Designing a minibinder against a Leptospira cyclase

The binder covers a surface of the Leptospira cyclase built mostly from beta strands, where hydrophobic side chains lie among glutamates, lysines and arginines. It is a 79-residue minibinder that meets this surface mainly through its first and third helices.

Target sequence: MESEFICKSIFDCDVERLFAFHESPNGFASLVGADSNVEVIQKPGNIRPGAIAILKVRPFPFFSWTWIAEHLEYSQNERFVDIQKKGPFPFFLHEHLFSPTEGGRSQLEDRIFFEAPIHFLSSPVVLSMLKKQFLKRHEITAKQLSVSWKNVTCGPKDSF

Starting binder sequence: MVLSKVTKDMTREERIRVYMEEYYEVRKQLEKFKKYLYSKYPDPTPSQMIEALVEYVKENKLSKRLARQLLIIVKAFMQ

Predicted structure:
């Protein structure tokens, strides 16, 4: 049973600057390194199709996974996509979407399509964890760019 | 995925479905390869893991795409 998560925020900078941060190795390290449960084993180098990132994830004492992500799609200043190659999820695809907005500002939308590992973590639990993680990542993005920001939405795609 | 069947003229839904199918195949083959590997070497060295993967790919006639995907994962075990 598949689920979709969206976290969308607007930042007070142009899209080129927002995208450049996210495609940089230092941007990756800042966003992932802020999570004390995550260790970067291998940075992606660049984010072009075929690039590989390797993480060690320790969400609990005495319990860890190797997480491997592969980059699949890239369009400068617009989007990039990566997929779990190894990890706890039956399926996990992450789209990073960028667009200009009014007043010279820009929007980042993180979109995750996944199947929850229901014998370990239910979909509601995963969605709660993603919300916390991505609100923090967007906050860090704004901090690192020294700009104001506002979260527009963050949660399951089906919000009524 | 590099060497994926996904094309730019596909809709988002079509691309997701192709990525899902390709990924599930990788996960299935990884489990089969792990059984093969540990039946042959109870405590394989990195060299033995690579050797076993080459043999597994050849014996099971795996595509270049699938072989590459398995190699990415096996290399991570060596770290």

All structures and effects described here come from computation, not from experiment. Each design makes one or two replacements in the baseline, which is the best binder found up to that point.

Design 1. Relative to the starting baseline, Q69F is predicted to bind far worse. In helix 3, the binder's Gln69 hydrogen-bonds to the target's Glu70 and Lys85. Phenylalanine rests against both, and against target Ile52, but cannot make those bonds. Covering charged groups with a nonpolar ring probably costs more than is recovered elsewhere, even with a new salt bridge from binder Arg65 to target Glu70.

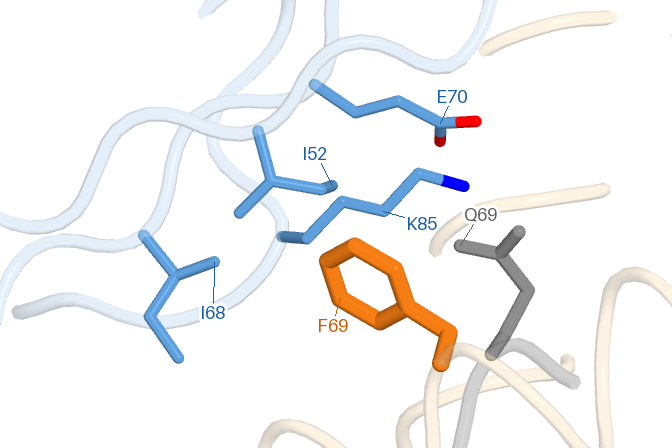
Q69F beside target Ile52, Ile68, Glu70 and Lys85, with the old side chain in gray, the new one in orange and target residues in blue. In every panel, a dashed line is a polar contact in that particular model; the description keeps to bonds found in a majority of the models.

Design 2. With M20L and R27F together, predicted affinity is far lower than the baseline's. In helix 1, binder Met20 lies against the target's Glu2, Phe91 and Phe113, while binder Arg27 hydrogen-bonds to the backbone of target Phe89. The variant cannot be placed reliably on the target, so its contacts are unknown and neither replacement can be singled out.

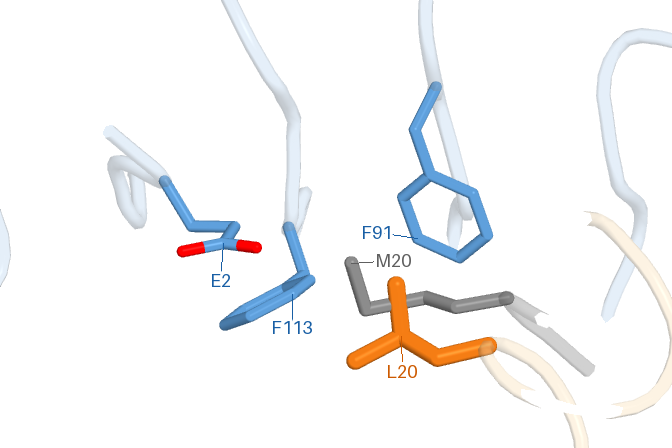
M20L with target Glu2, Phe91 and Phe113.

Design 3. The Y23S replacement seems to help predicted binding. Binder Tyr23 contacts the target's Ile83, Gln84, Lys85 and Phe91 and hydrogen-bonds to Gln84, whereas serine touches only Phe91. Elsewhere, binder Tyr19, Leu30 and Ala76 gain contacts with target Phe91, Lys86 and Ile54 respectively, although binder Tyr24 leaves Phe91. Removing a bulky ring may let the helices settle better. Y23S is carried forward into the baseline.

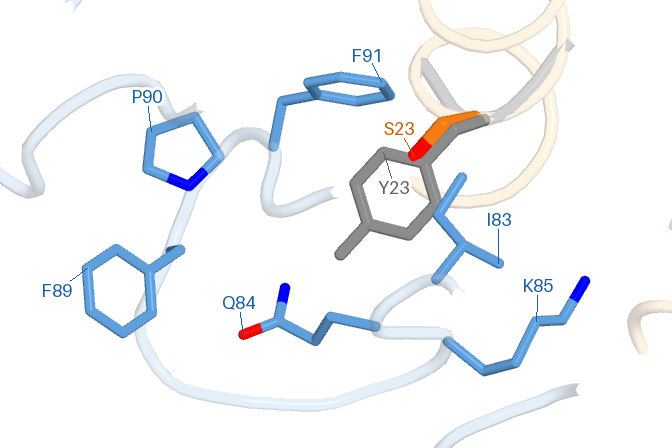
Y23S with target Ile83, Gln84, Lys85, Phe89, Pro90 and Phe91.

Design 4. If Y19F and L30T are made, affinity is expected to fall sharply. Binder Tyr19 sits against the target's Leu72, Glu73 and Phe91 and hydrogen-bonds to Glu73, and binder Leu30 leans on target Lys86. Phenylalanine lacks the tyrosine hydroxyl, and threonine is shorter than leucine. Either loss could matter, but there is no trustworthy model of this complex to consult.

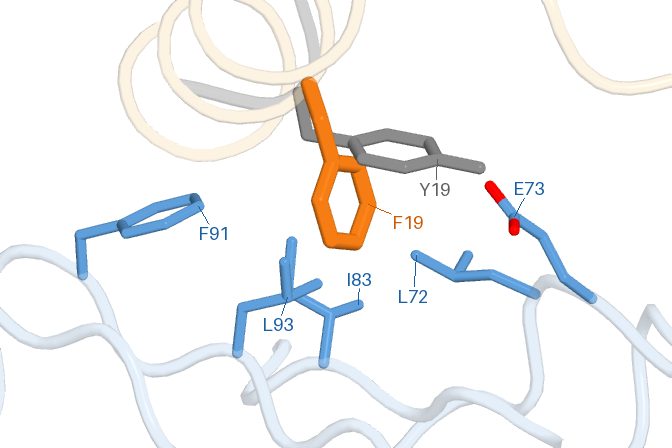
Y19F, with the variant laid onto the earlier design's pose, near target Leu72, Glu73, Ile83, Phe91 and Leu93.

Design 5. In the modelled complex, the variant with Y19H and I73M binds far less favorably than the baseline. Histidine keeps the hydrogen bond to target Glu73 and the contact with Leu72, but touches target Leu93 instead of Phe91. Binder Ile73 only grazes the surface, while methionine reaches target Lys85. Among other shifts, binder Arg17 loses its salt bridge to target Glu2 and binder Arg68 gains one to target Glu70. The effects of the two replacements cannot be separated.

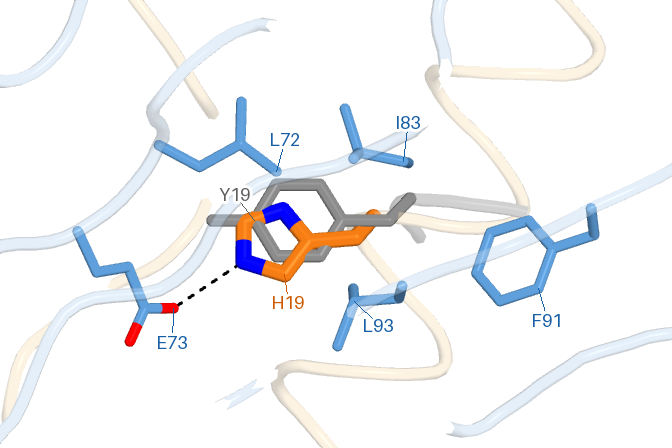
Y19H with target Leu72, Glu73, Ile83, Phe91 and Leu93.

Design 6. The R27F variant is predicted to bind less tightly than the baseline. Here binder Arg27 just brushes the target's loop residues Phe89 and Pro90, and phenylalanine finds no lasting contact. Binder Arg17 and Gln79 lose their polar links to target Glu2 and Gln42, although other contacts form. The local contacts do little to explain the decline.

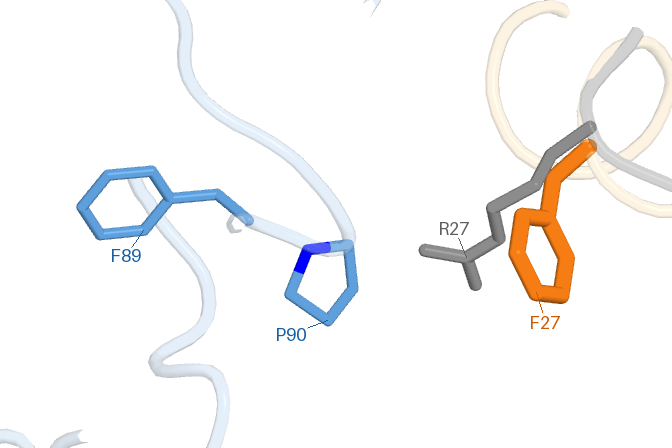
R27F near target Phe89 and Pro90.

Design 7. Relative to the baseline, Q79K is predicted to bind about the same. The binder's last residue, Gln79, hydrogen-bonds to target Gln42, while lysine has no stable partner. A hydrogen bond at a mobile chain end is probably worth little, since water can substitute for it. The baseline keeps glutamine.

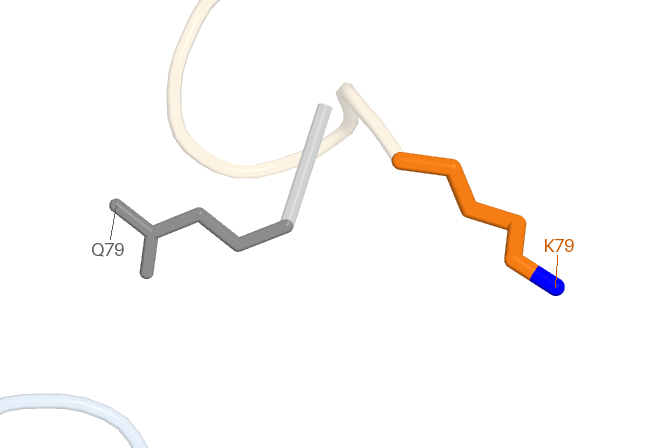
Q79K, with the old binder laid onto the new pose and no target residue close enough to draw.

Design 8. For the variant carrying R12I and S23L, computed affinity is far below the baseline's. In helix 1, binder Arg12 forms salt bridges with the target's Glu4 and Glu95, and binder Ser23 touches target Phe91. Isoleucine removes the charge, and leucine adds bulk where a small residue has been favored. Both are plausible causes, but no dependable bound arrangement emerges.

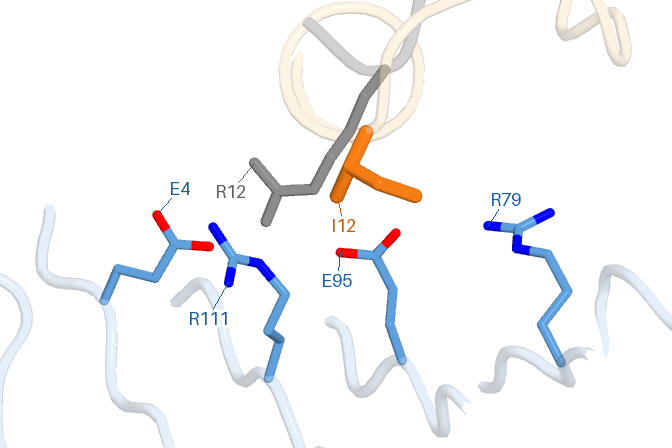
R12I, with the variant laid onto the earlier design's pose, near target Glu4, Arg79, Glu95 and Arg111.

Design 9. With R12Y alone, affinity is expected to drop steeply. Tyrosine hydrogen-bonds to target Glu95 and lies against target Arg111, removing the close approach of two positive charges. However, the salt bridges to target Glu4 and Glu95 disappear, as does the contact between binder Leu30 and target Lys86. This suggests that pairing with the glutamates outweighs any repulsion from Arg111.

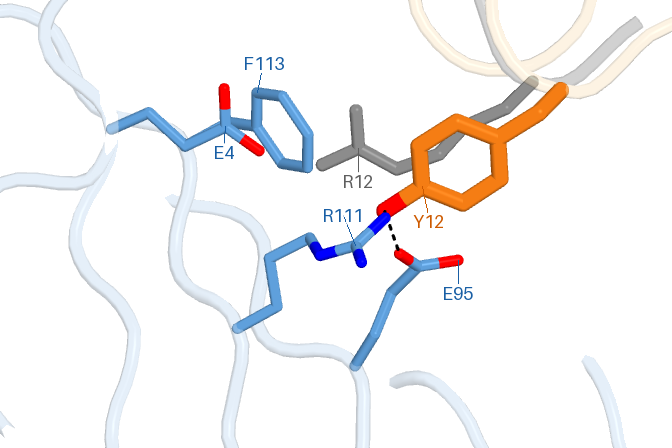
R12Y with target Glu4, Glu95, Arg111 and Phe113.

Design 10. Combining A76G and F77L appears to improve modelled binding. Near the end of helix 3, binder Ala76 rests on the target's Ile54 and Ile68, which glycine only skims. Leucine keeps the contact that binder Phe77 makes with target Lys86 and adds target Thr66. Binder Arg68 gains a salt bridge and Gln69 a hydrogen bond, both to target Glu70, and binder Ile73 settles on target Lys85. The smaller pair may seat the helix better, though neither can be credited alone. Both join Y23S in the baseline.

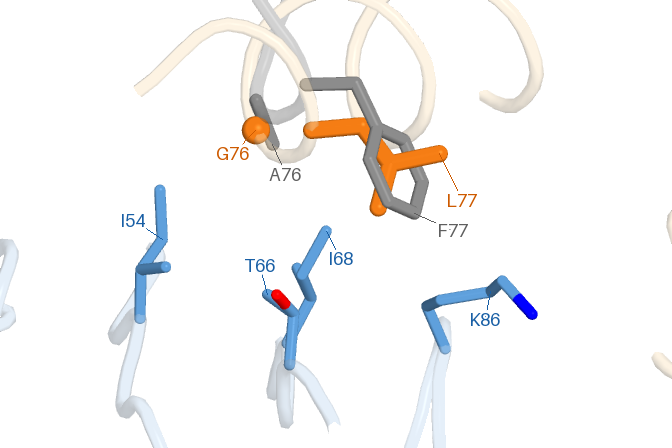
F77L and A76G with target Ile54, Thr66, Ile68 and Lys86.

Design 11. In the computed complex, the variant with R27D and Q69E binds about as favorably as the new baseline. Binder Arg27 now hydrogen-bonds to the backbone of target Pro90, which aspartate hardly reaches. Glutamate trades the hydrogen bonds of binder Gln69 for a salt bridge with target Lys85 and a like charge beside target Glu70. Gains and losses may cancel, and neither replacement is kept.

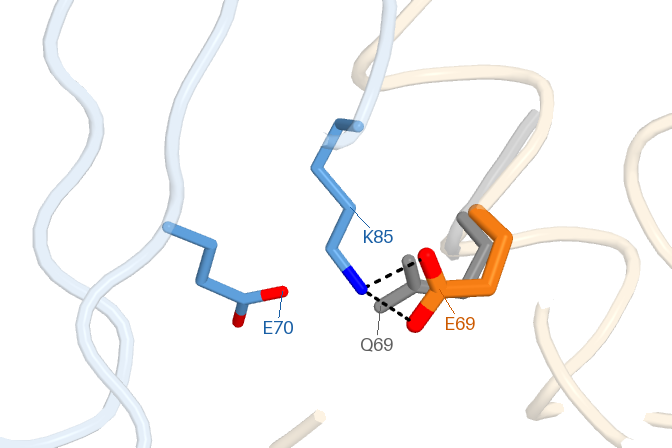
Q69E with target Glu70 and Lys85.

Design 12. The M20N variant is predicted to bind far less tightly than the baseline. Binder Met20 spans the target's Phe91 and Phe113 and also touches its Glu2 and Glu115. With asparagine, no convincing placement of the binder is found. A short polar amide is probably a poor substitute for a long, flexible, nonpolar side chain on these aromatic rings.

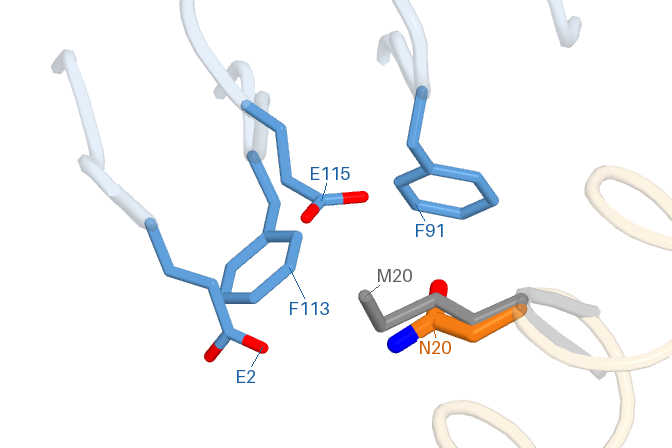
M20N, with the variant laid onto the earlier design's pose, near target Glu2, Phe91, Phe113 and Glu115.

Design 13. Compared with the baseline, Y19M is expected to bind far worse. Methionine still touches the target's Leu72 and Leu93, but loses tyrosine's hydrogen bond to target Glu73 and its contact with Phe91. Binder Gln69 also loses its bond to target Glu70. The site seems to need both a large ring and a polar tip, which would fit the paired designs containing phenylalanine or histidine here.

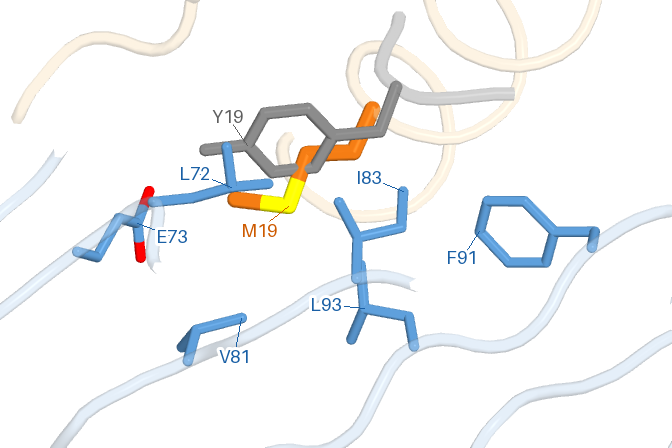
Y19M with target Leu72, Glu73, Val81, Ile83, Phe91 and Leu93.

Design 14. The Y24K replacement seems to make little difference to predicted binding. Binder Tyr24, in helix 1, lies against target Glu115 and hydrogen-bonds to it. Lysine could in principle pair with that glutamate, but makes no persistent contact. The tyrosine's interaction therefore looks dispensable, and the baseline is unchanged.

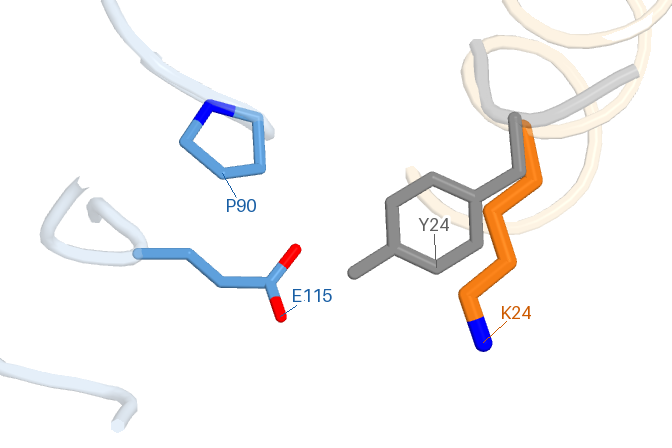
Y24K near target Pro90 and Glu115.

Design 15. If R27A and Q69Y are made, affinity is expected to decrease greatly. Alanine gives up the backbone hydrogen bond to target Pro90. Tyrosine stays against target Lys85 but loses glutamine's hydrogen bonds to it and to target Glu70. Binder Tyr19 and Met20 also lose contact with target Phe91 and Phe113 respectively. The resemblance to Q69F suggests that a ring suits binder position 69 poorly, though R27A may contribute.

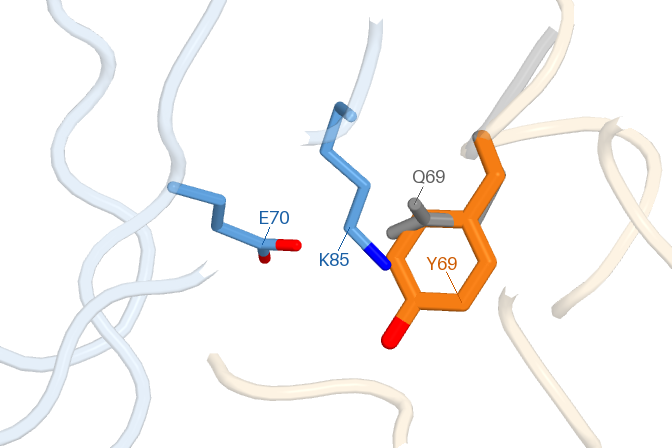
Q69Y with target Glu70 and Lys85.

Design 16. In the modelled complex, the L77N variant binds far less favorably than the baseline. Binder Leu77 nestles against the target's Thr66 and Lys86, whereas asparagine leaves both and only brushes target Phe160. Binder Ile73 also loses contact with target Lys86. The nonpolar parts of threonine and lysine probably offer leucine a resting place that an amide cannot use well.

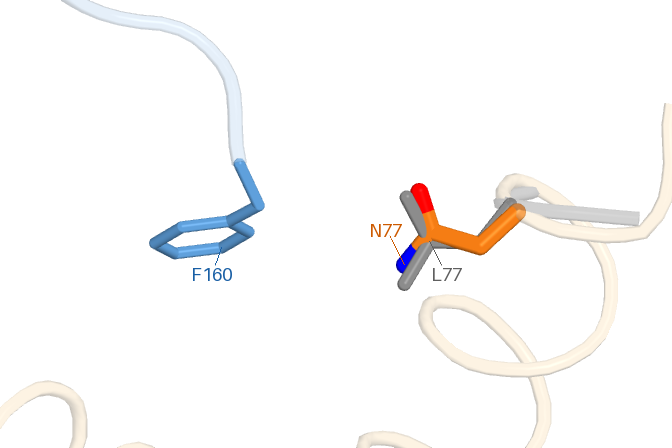
L77N, with the old binder laid onto the new pose, near target Phe160.

Design 17. The Q79W variant is computed to bind less tightly than the baseline. Binder Gln79 now makes only glancing contact with the target's Ile41, Gln42 and Ile54, while tryptophan lies against both isoleucines. That looks like a good hydrophobic match, so the contacts do not explain the result.

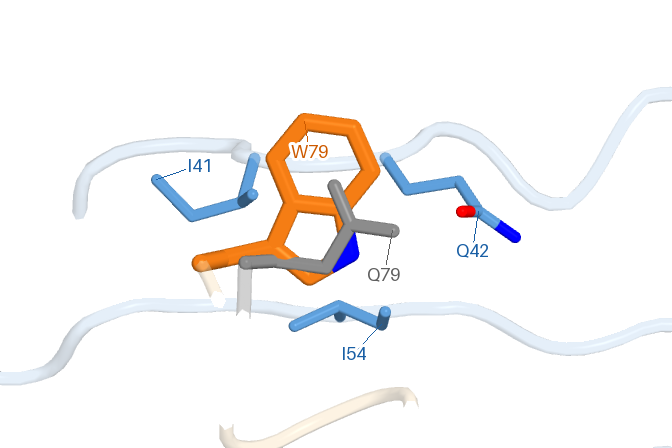
Q79W with target Ile41, Gln42 and Ile54.

Design 18. Relative to the baseline, Q79N is predicted to bind about equally well. Asparagine keeps the amide on a shorter side chain and, of glutamine's faint contacts, retains only the one with target Ile41. As with Q79K, the binder's terminus seems to contribute little. The replacement is not adopted.

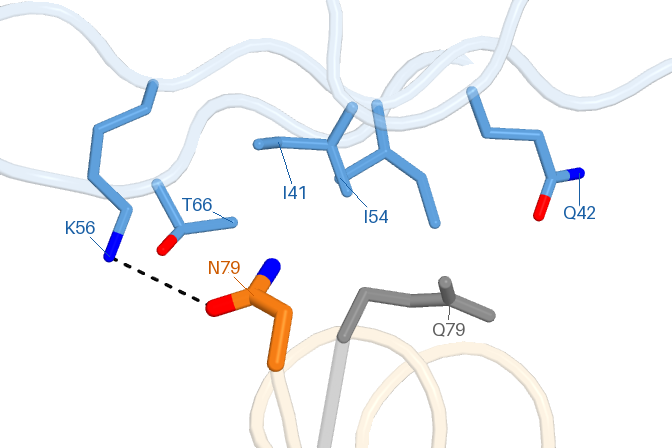
Q79N with target Ile41, Gln42, Ile54, Lys56 and Thr66.

The best binder overall is design 10, which carries Y23S, A76G and F77L. It is predicted to bind far better than the starting binder, and its interface is modelled with confidence.

Final binder sequence: MVLSKVTKDMTREERIRVYMEESYEVRKQLEKFKKYLYSKYPDPTPSQMIEALVEYVKENKLSKRLARQLLIIVKGLMQ

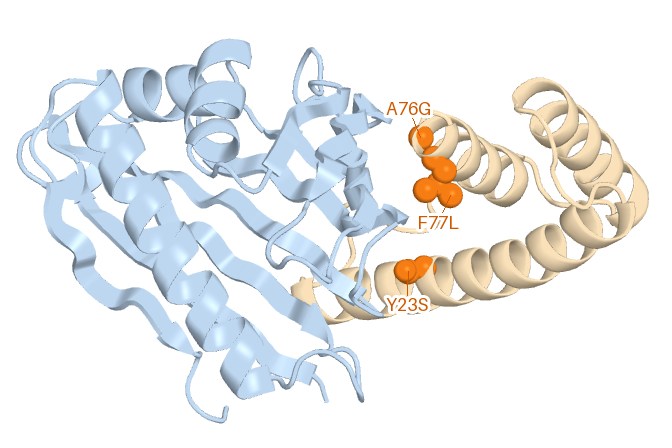
The whole final complex, with the target in pale blue, the binder in pale orange and the side chains that differ from the start as orange spheres.

What does this target want from a binder? Along helix 1, the predictions favor three anchors, each supported by a single replacement. Binder position 12 calls for a positive side chain, here arginine, to pair with target Glu4 and Glu95. Position 19 calls for tyrosine, which covers target Leu72, Phe91 and Leu93 while hydrogen-bonding to Glu73. Position 20 suits a long nonpolar side chain, here methionine, across target Phe91 and Phe113. Beside these anchors, a small serine at binder position 23 does better than tyrosine. Binder Arg15 and Arg17 add salt bridges to target Glu73 and Glu2, but their importance is untested.

Along helix 3, the predictions favor a polar residue at binder position 69, facing target Glu70 and Lys85, and leucine at position 77 against target Thr66 and Lys86, accompanied by glycine at binder position 76. Binder positions 24 and 79 tolerate the polar replacements tried, and position 27 accepts aspartate, at least alongside Q69E. The predictions argue against aromatic rings at binder positions 27, 69 and 79, against asparagine at 20 or 77, and against removing the charge at 12. On this surface, matching the local chemistry and leaving the helices room to settle appear to matter more than adding bulk.